Target, a D-alanyl-D-alanine carboxypeptidase from an uncultured Caudovirales phage: MPVVWQCSKDKLDPTFCQDVDELLTLRPETWYVTSSFRGLAEQAVLYIRYQAGGAKAAPAGMSAHNFGLAVDVVLDGSMKPGLQMNWDTGLPAWLGLRAAIAAHPRLHSGWSFGDWPHIEAVNWKGKRYPKPLDRVGVMT

Starting minibinder: MSKKKRKKFLKKIKKNLPKVIEEYKKRGFTDDELELIEIMGNALIDVVKEDPDYEVDDIPPEILKKIKKKFRKQAKKVLKK

Backbone model:
Amino acid sequence: MPVVWQCSKDKLDPTFCQDVDELLTLRPETWYVTSSFRGLAEQAVLYIRYQAGGAKAAPAGMSAHNFGLAVDVVLDGSMKPGLQMNWDTGLPAWLGLRAAIAAHPRLHSGWSFGDWPHIEAVNWKGKRYPKPLDRVGVMT
Amino acid sequence: MSKKKRKKFLKKIKKNLPKVIEEYKKRGFTDDELELIEIMGNALIDVVKEDPDYEVDDIPPEILKKIKKKFRKQAKKVLKK
């Protein structure tokens, strides 16, 4: 099904972006991409919020999102009242996505660390942190 | 967010920001990178002080846009090196 991008693809690694789009397009369900590239500014804000008592977040530079090598996805029809049904790991849609990612040579699912919407490149940690000029994009 | 809740949140951020900077230094961030992170943390502080709509558990997209705008202004010299 066509993928619904609710976020920019502009700062994703081009190969990773193509891999995700192709993988999700081959799914029989409609998948929404709700988060993609996350700059160091956003990541630092999430981390400082976490340190102040908010939701858990990695430090800036320690998320695959900061390198354009991760996305977060939700199943079509995800509504606030119905989110629990669409997030059920027993749903065929979620099981099928997890299996498709597990079979992919370059993608890794966040299921193994409790983040089931998360899809990342298998080798994102081998990327060096971008130089300051590249960081304008990373920080924005 | 209530005025009292906002003051408590700001106190925690201001206390934690230098600790977070030191943690990033240990992870190999350069002085320029640390300066960029600190500028972003200060932009967060400024927006939380100015905007009554900020919430601790969620950052509305419009608030994030304001934070990024303040960051770009303040980071100009560092980004132009």

The site centered on a target helix running through L40 to A52, flanked by a loop carrying P59 and A60 and by M139 near the C-terminus. The binder had three helices, with the first lying along target Y47, I48 and A52 and the second covering target A41, A44 and V45. All structures and binding changes here were predicted by a model, not measured. Each mutant was compared with the parent, meaning the best design up to that point.

## Mutant 1

I13M + Y24K was disfavored by the calculation. In the parent's first helix, I13 rested on target I48, while Y24 lay against target P59 and A60 and hydrogen-bonded to the A60 backbone. The mutant could not be placed reliably. Trading a ring for a flexible cation may have cost packing, but the methionine could also have been responsible.

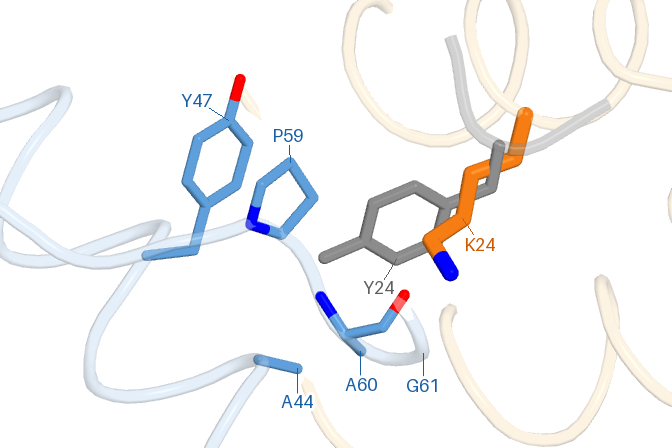
Y24K overlaid on the parent's pose near target Y47, P59 and A60, with the old side chain gray, the new one orange and target residues blue. The close-ups each come from a single predicted structure, whose polar contacts are dashed; the text follows the consensus of the predictions, so the two can differ.

## Mutant 2

The calculation disfavored K12W + E23K. On the first helix, K12 had leaned on target A52, and E23 had grazed target Y47. The pair added bulk at one spot and reversed a charge at the other. With no dependable pose, their effects could not be separated.

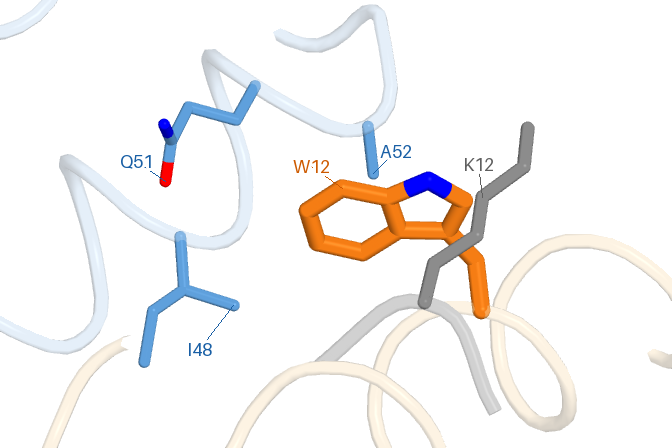
K12W beside target I48, Q51 and A52.

## Mutant 3

K68G, in the third helix, was disfavored and left the binding mode uncertain. The lysine had only brushed target E42, but glycine removed a positive charge near that acid and also tends to destabilize helices. Either effect could have mattered.

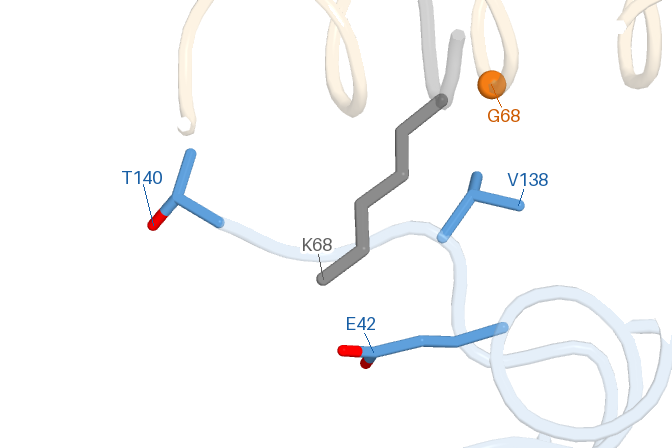
K68G with target E42, V138 and T140.

## Mutant 4

F71M made no real difference to the calculation. Neither phenylalanine nor methionine kept a consistent hold on the target from this third-helix position, which fit a neutral exchange of hydrophobic side chains. The parent retained F71.

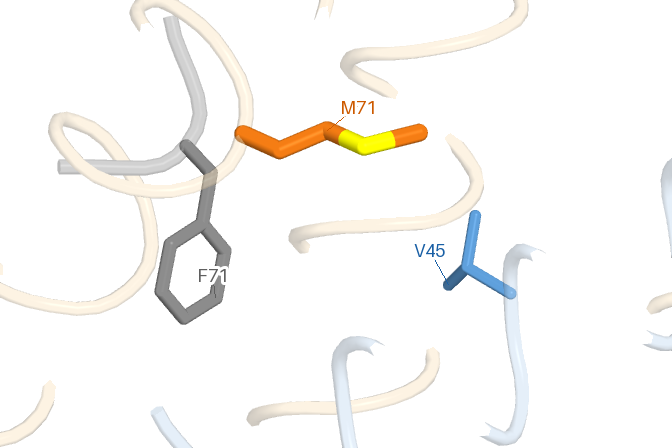
F71M near target V45, with the old binder superimposed on the new pose.

## Mutant 5

N16H + K68L came out disfavored. N16, in the first helix, had sat against target Q51, and K68 had lightly touched target E42. No trustworthy pose emerged. Leucine suits helices, so lost charge was a possible link to K68G, though the histidine confounded that comparison.

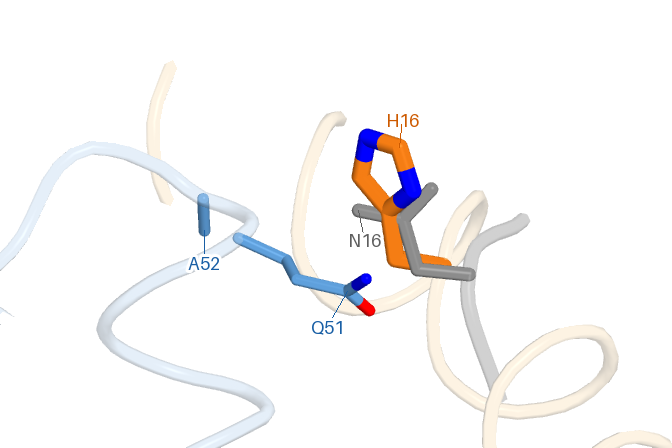
N16H next to target Q51 and A52.

## Mutant 6

I67M was strongly favored by the calculation and became the parent. This third-helix residue had no persistent target contact before or after, so the contacts did not explain the gain. Unbranched methionine may have fitted better among the binder's own helices.

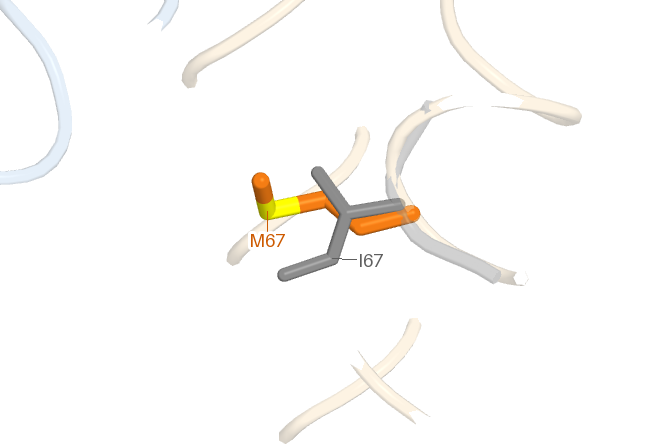
I67M, with the old binder superimposed on the new pose and no target residue near enough to draw.

## Mutant 7

The calculation strongly disfavored F9L + F29Y. F9, in the first helix, had covered target R49 and A52, while F29, in the following loop, had skimmed target A60. The mutant had no convincing pose. Losing the broad ring at 9 and adding a hydroxyl at 29 were both plausible causes.

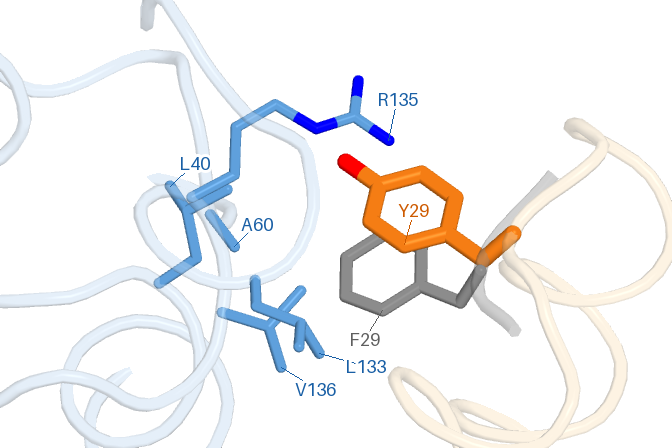
F29Y among target L40, A60, L133, R135 and V136.

## Mutant 8

I13L was strongly disfavored. Leucine kept the contact with target I48 and added target A52. Along the same helix, N16 gained a hydrogen bond to the target Q51 backbone, V20 met target Y47 and Y24 met target P59, while L17 lost target I48. That loss may have counted, but the contacts offered no clear reason for so large a drop.

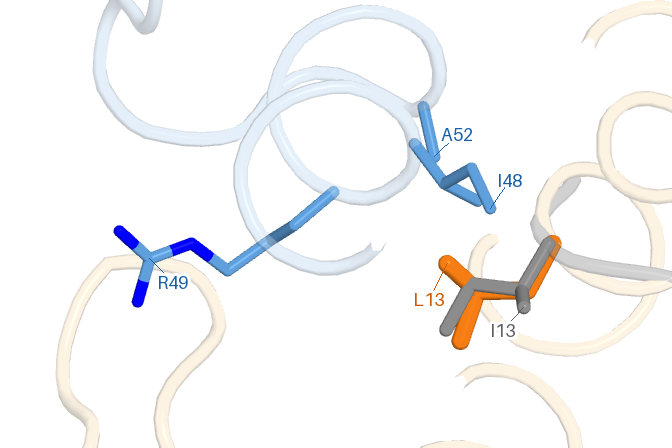
I13L against target I48, R49 and A52.

## Mutant 9

F9I + I13W was also heavily disfavored by the calculation. These first-helix neighbors had covered target I48, R49 and A52, and the mutant could not be docked with confidence. Tryptophan may have crowded the patch, although, as in mutant 7, the aromatic ring at 9 was gone too.

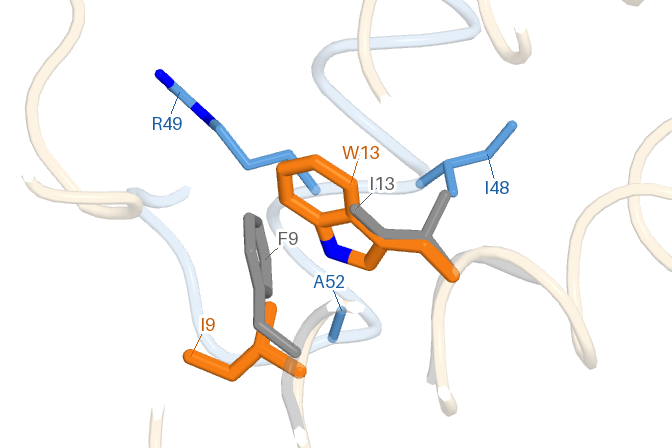
F9I + I13W overlaid on the parent's pose by target I48, R49 and A52.

## Mutant 10

The calculation disfavored R27W, at the end of the first helix. Arginine had hydrogen-bonded to the target A60 backbone, whereas tryptophan lay against target P59, K131 and L133. The added packing apparently did not make up for losing a long, flexible polar side chain.

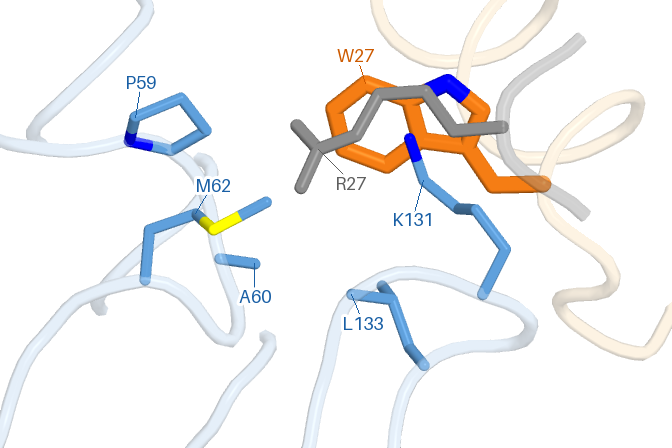
R27W with target P59, A60, M62, K131 and L133.

## Mutant 11

Y24H was favored and carried forward. Tyrosine had touched target A44 and A60. Histidine touched target Y47, P59 and A60, and preserved the hydrogen bond to the A60 backbone. The smaller ring may have let the first helix settle closer, since V20 now packed against target Y47, E23 hydrogen-bonded to it, and N16 bonded to the target Q51 backbone.

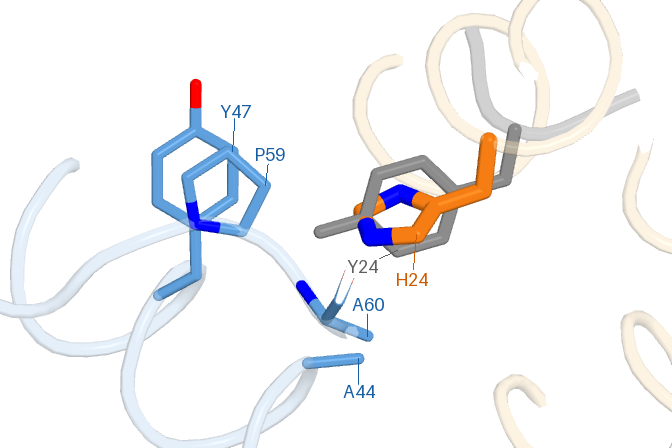
Y24H among target A44, Y47, P59 and A60.

## Mutant 12

D58G left the calculation essentially unmoved and was not kept. In the loop before the third helix, aspartate and glycine alike only grazed target R49, suggesting that this charge contributed little. Binder N16 lost its bond to target Q51 without evident cost.

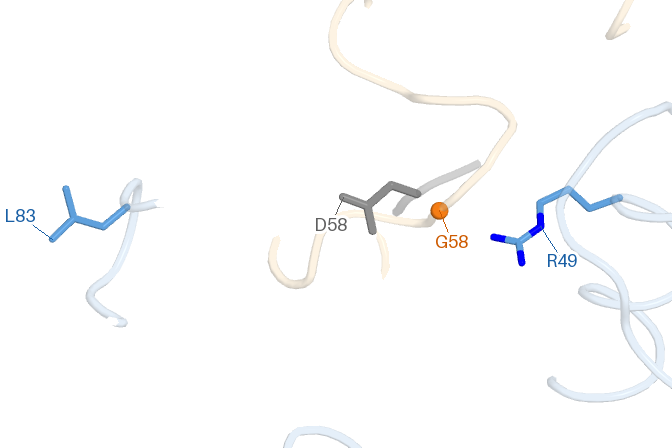
D58G near target R49 and L83.

## Mutant 13

D58P was neither favored nor disfavored, so the parent stood. Proline also just brushed target R49. Nearby, binder V56 gained packing and a backbone hydrogen bond with that arginine and D57 formed a salt bridge to it, while N16 lost its bond to target Q51. The rearrangement brought no net predicted benefit.

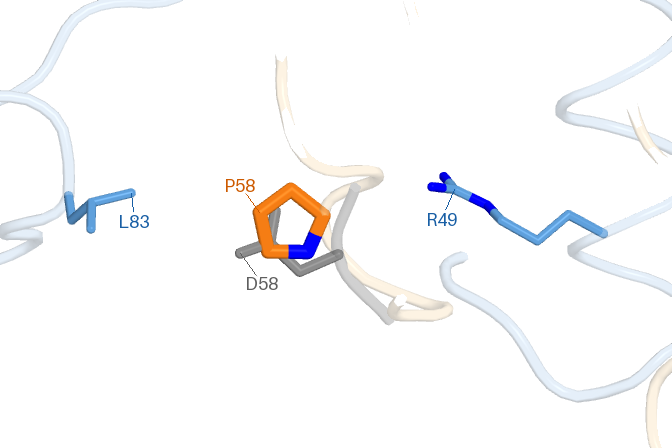
D58P near target R49 and L83.

## Mutant 14

M40I + P61H was disfavored by the calculation. From the second helix, M40 had spanned target A41, E42 and V45, but isoleucine missed E42. Loop residue P61 had made no lasting contact, and histidine only skimmed target E42. The binder shifted, losing the salt bridge from K68 to target E42 and the packing of F71 on target A41. Either edit could have moved it.

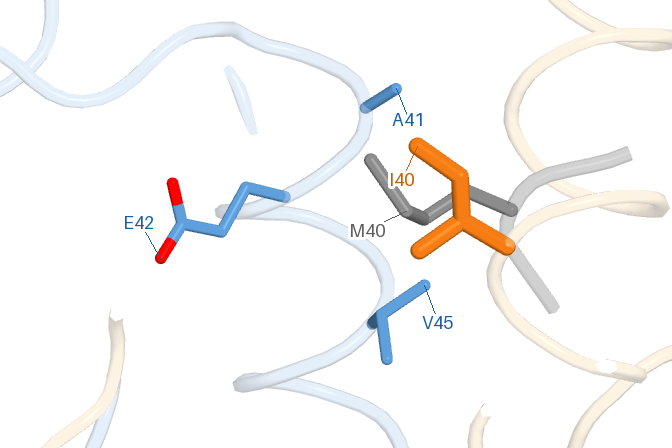
M40I over target A41, E42 and V45.

## Mutant 15

The calculation disfavored R27M + M40T as well. At 27, methionine kept the arginine's contact with target P59 and added target M62. At 40, threonine held target A41 and V45 but missed E42, as isoleucine had. Short, beta-branched side chains may have lacked the reach, though neither was tested alone.

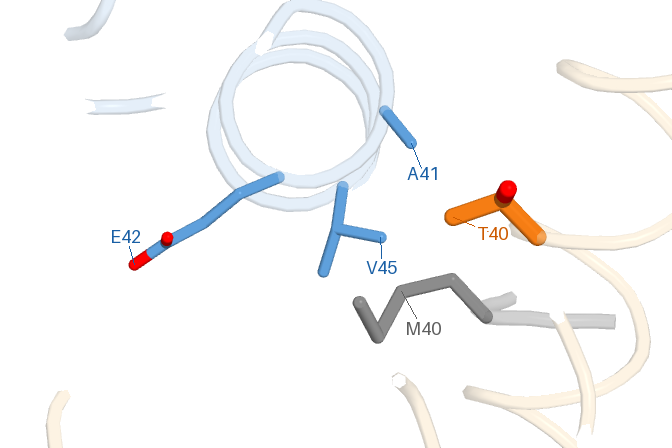
M40T over target A41, E42 and V45.

## Mutant 16

V56P + P61D was favored by the calculation and became the parent. Both edits lay in the loop before the third helix. V56 had loosely touched target R49 and G53 to A55, whereas P56 made a backbone-to-backbone hydrogen bond with target A55. D61 formed a salt bridge with target R49, where proline had made no stable contact. A stiffer backbone at 56 and a complementary charge at 61 could each have helped.

Elsewhere, H24 exchanged target Y47 for A44, R27 bonded to the target A60 backbone, and F29 reached target M139. N16 lost its bond to target Q51, and F71 left target A41.

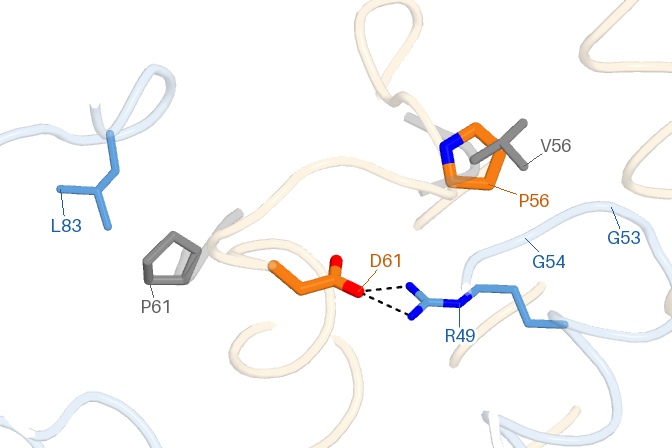
V56P + P61D with target R49, G53, G54 and L83.

## Mutant 17

I13L, made on the updated parent, was about neutral in the calculation and was not kept. Leucine added target R49 and A52 to the existing I48 contact. L79 gained target T140, while F29 lost target M139 and M67 lost target E42. The same edit had been strongly disfavored in mutant 8, so its effect seemed to depend on the surrounding design.

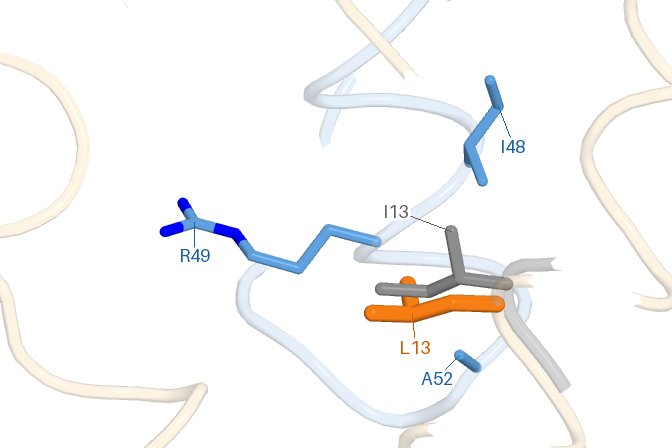
I13L on the updated parent, by target I48, R49 and A52.

## The design and the site

The best design was mutant 16, carrying Y24H + V56P + P61D + I67M: MSKKKRKKFLKKIKKNLPKVIEEHKKRGFTDDELELIEIMGNALIDVVKEDPDYEPDDIPDEILKKMKKKFRKQAKKVLKK

It was strongly favored over the start, and its interface was predicted with confidence.

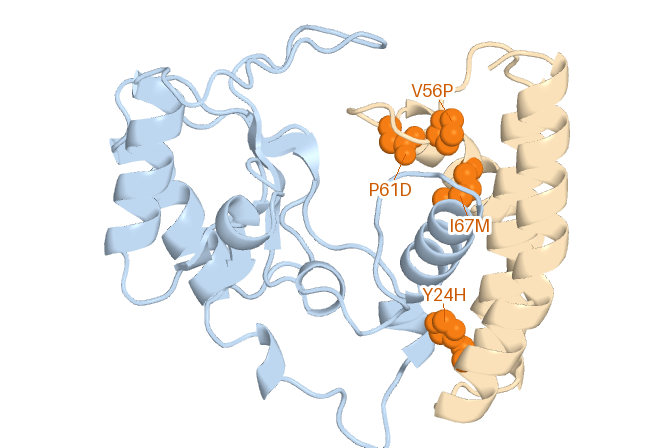
The final complex, with the target pale blue, the binder pale orange and side chains differing from the start as orange spheres.

The predictions favored hydrophobic cover along the target helix. Binder F9, I13, L17 and V20 covered the stretch from target Y47 to A52, while I37, M40 and L44 covered the stretch from target A41 to V45. Binder F29, L36 and I37 gathered around target M139. Methionine was preferred to isoleucine at 67 and eventually touched target E42, although its benefit appeared before that contact did.

Around this core, the predictions favored well-placed polar groups. The target A60 backbone took hydrogen bonds from a compact histidine at 24 and an arginine at 27, and target Y47 paired with binder E23. Target E42 was matched by a lysine at 68, and target R49 by an aspartate at 61, which was favored together with proline at 56. Position 58 tolerated both glycine and proline.

The clearest edits to avoid were glycine at 68 and tryptophan at 27, while leucine at 13 was at best neutral. Replacing F9 or shortening M40 also looked unpromising, but only in paired edits. Extra contacts alone did not reliably improve predicted binding.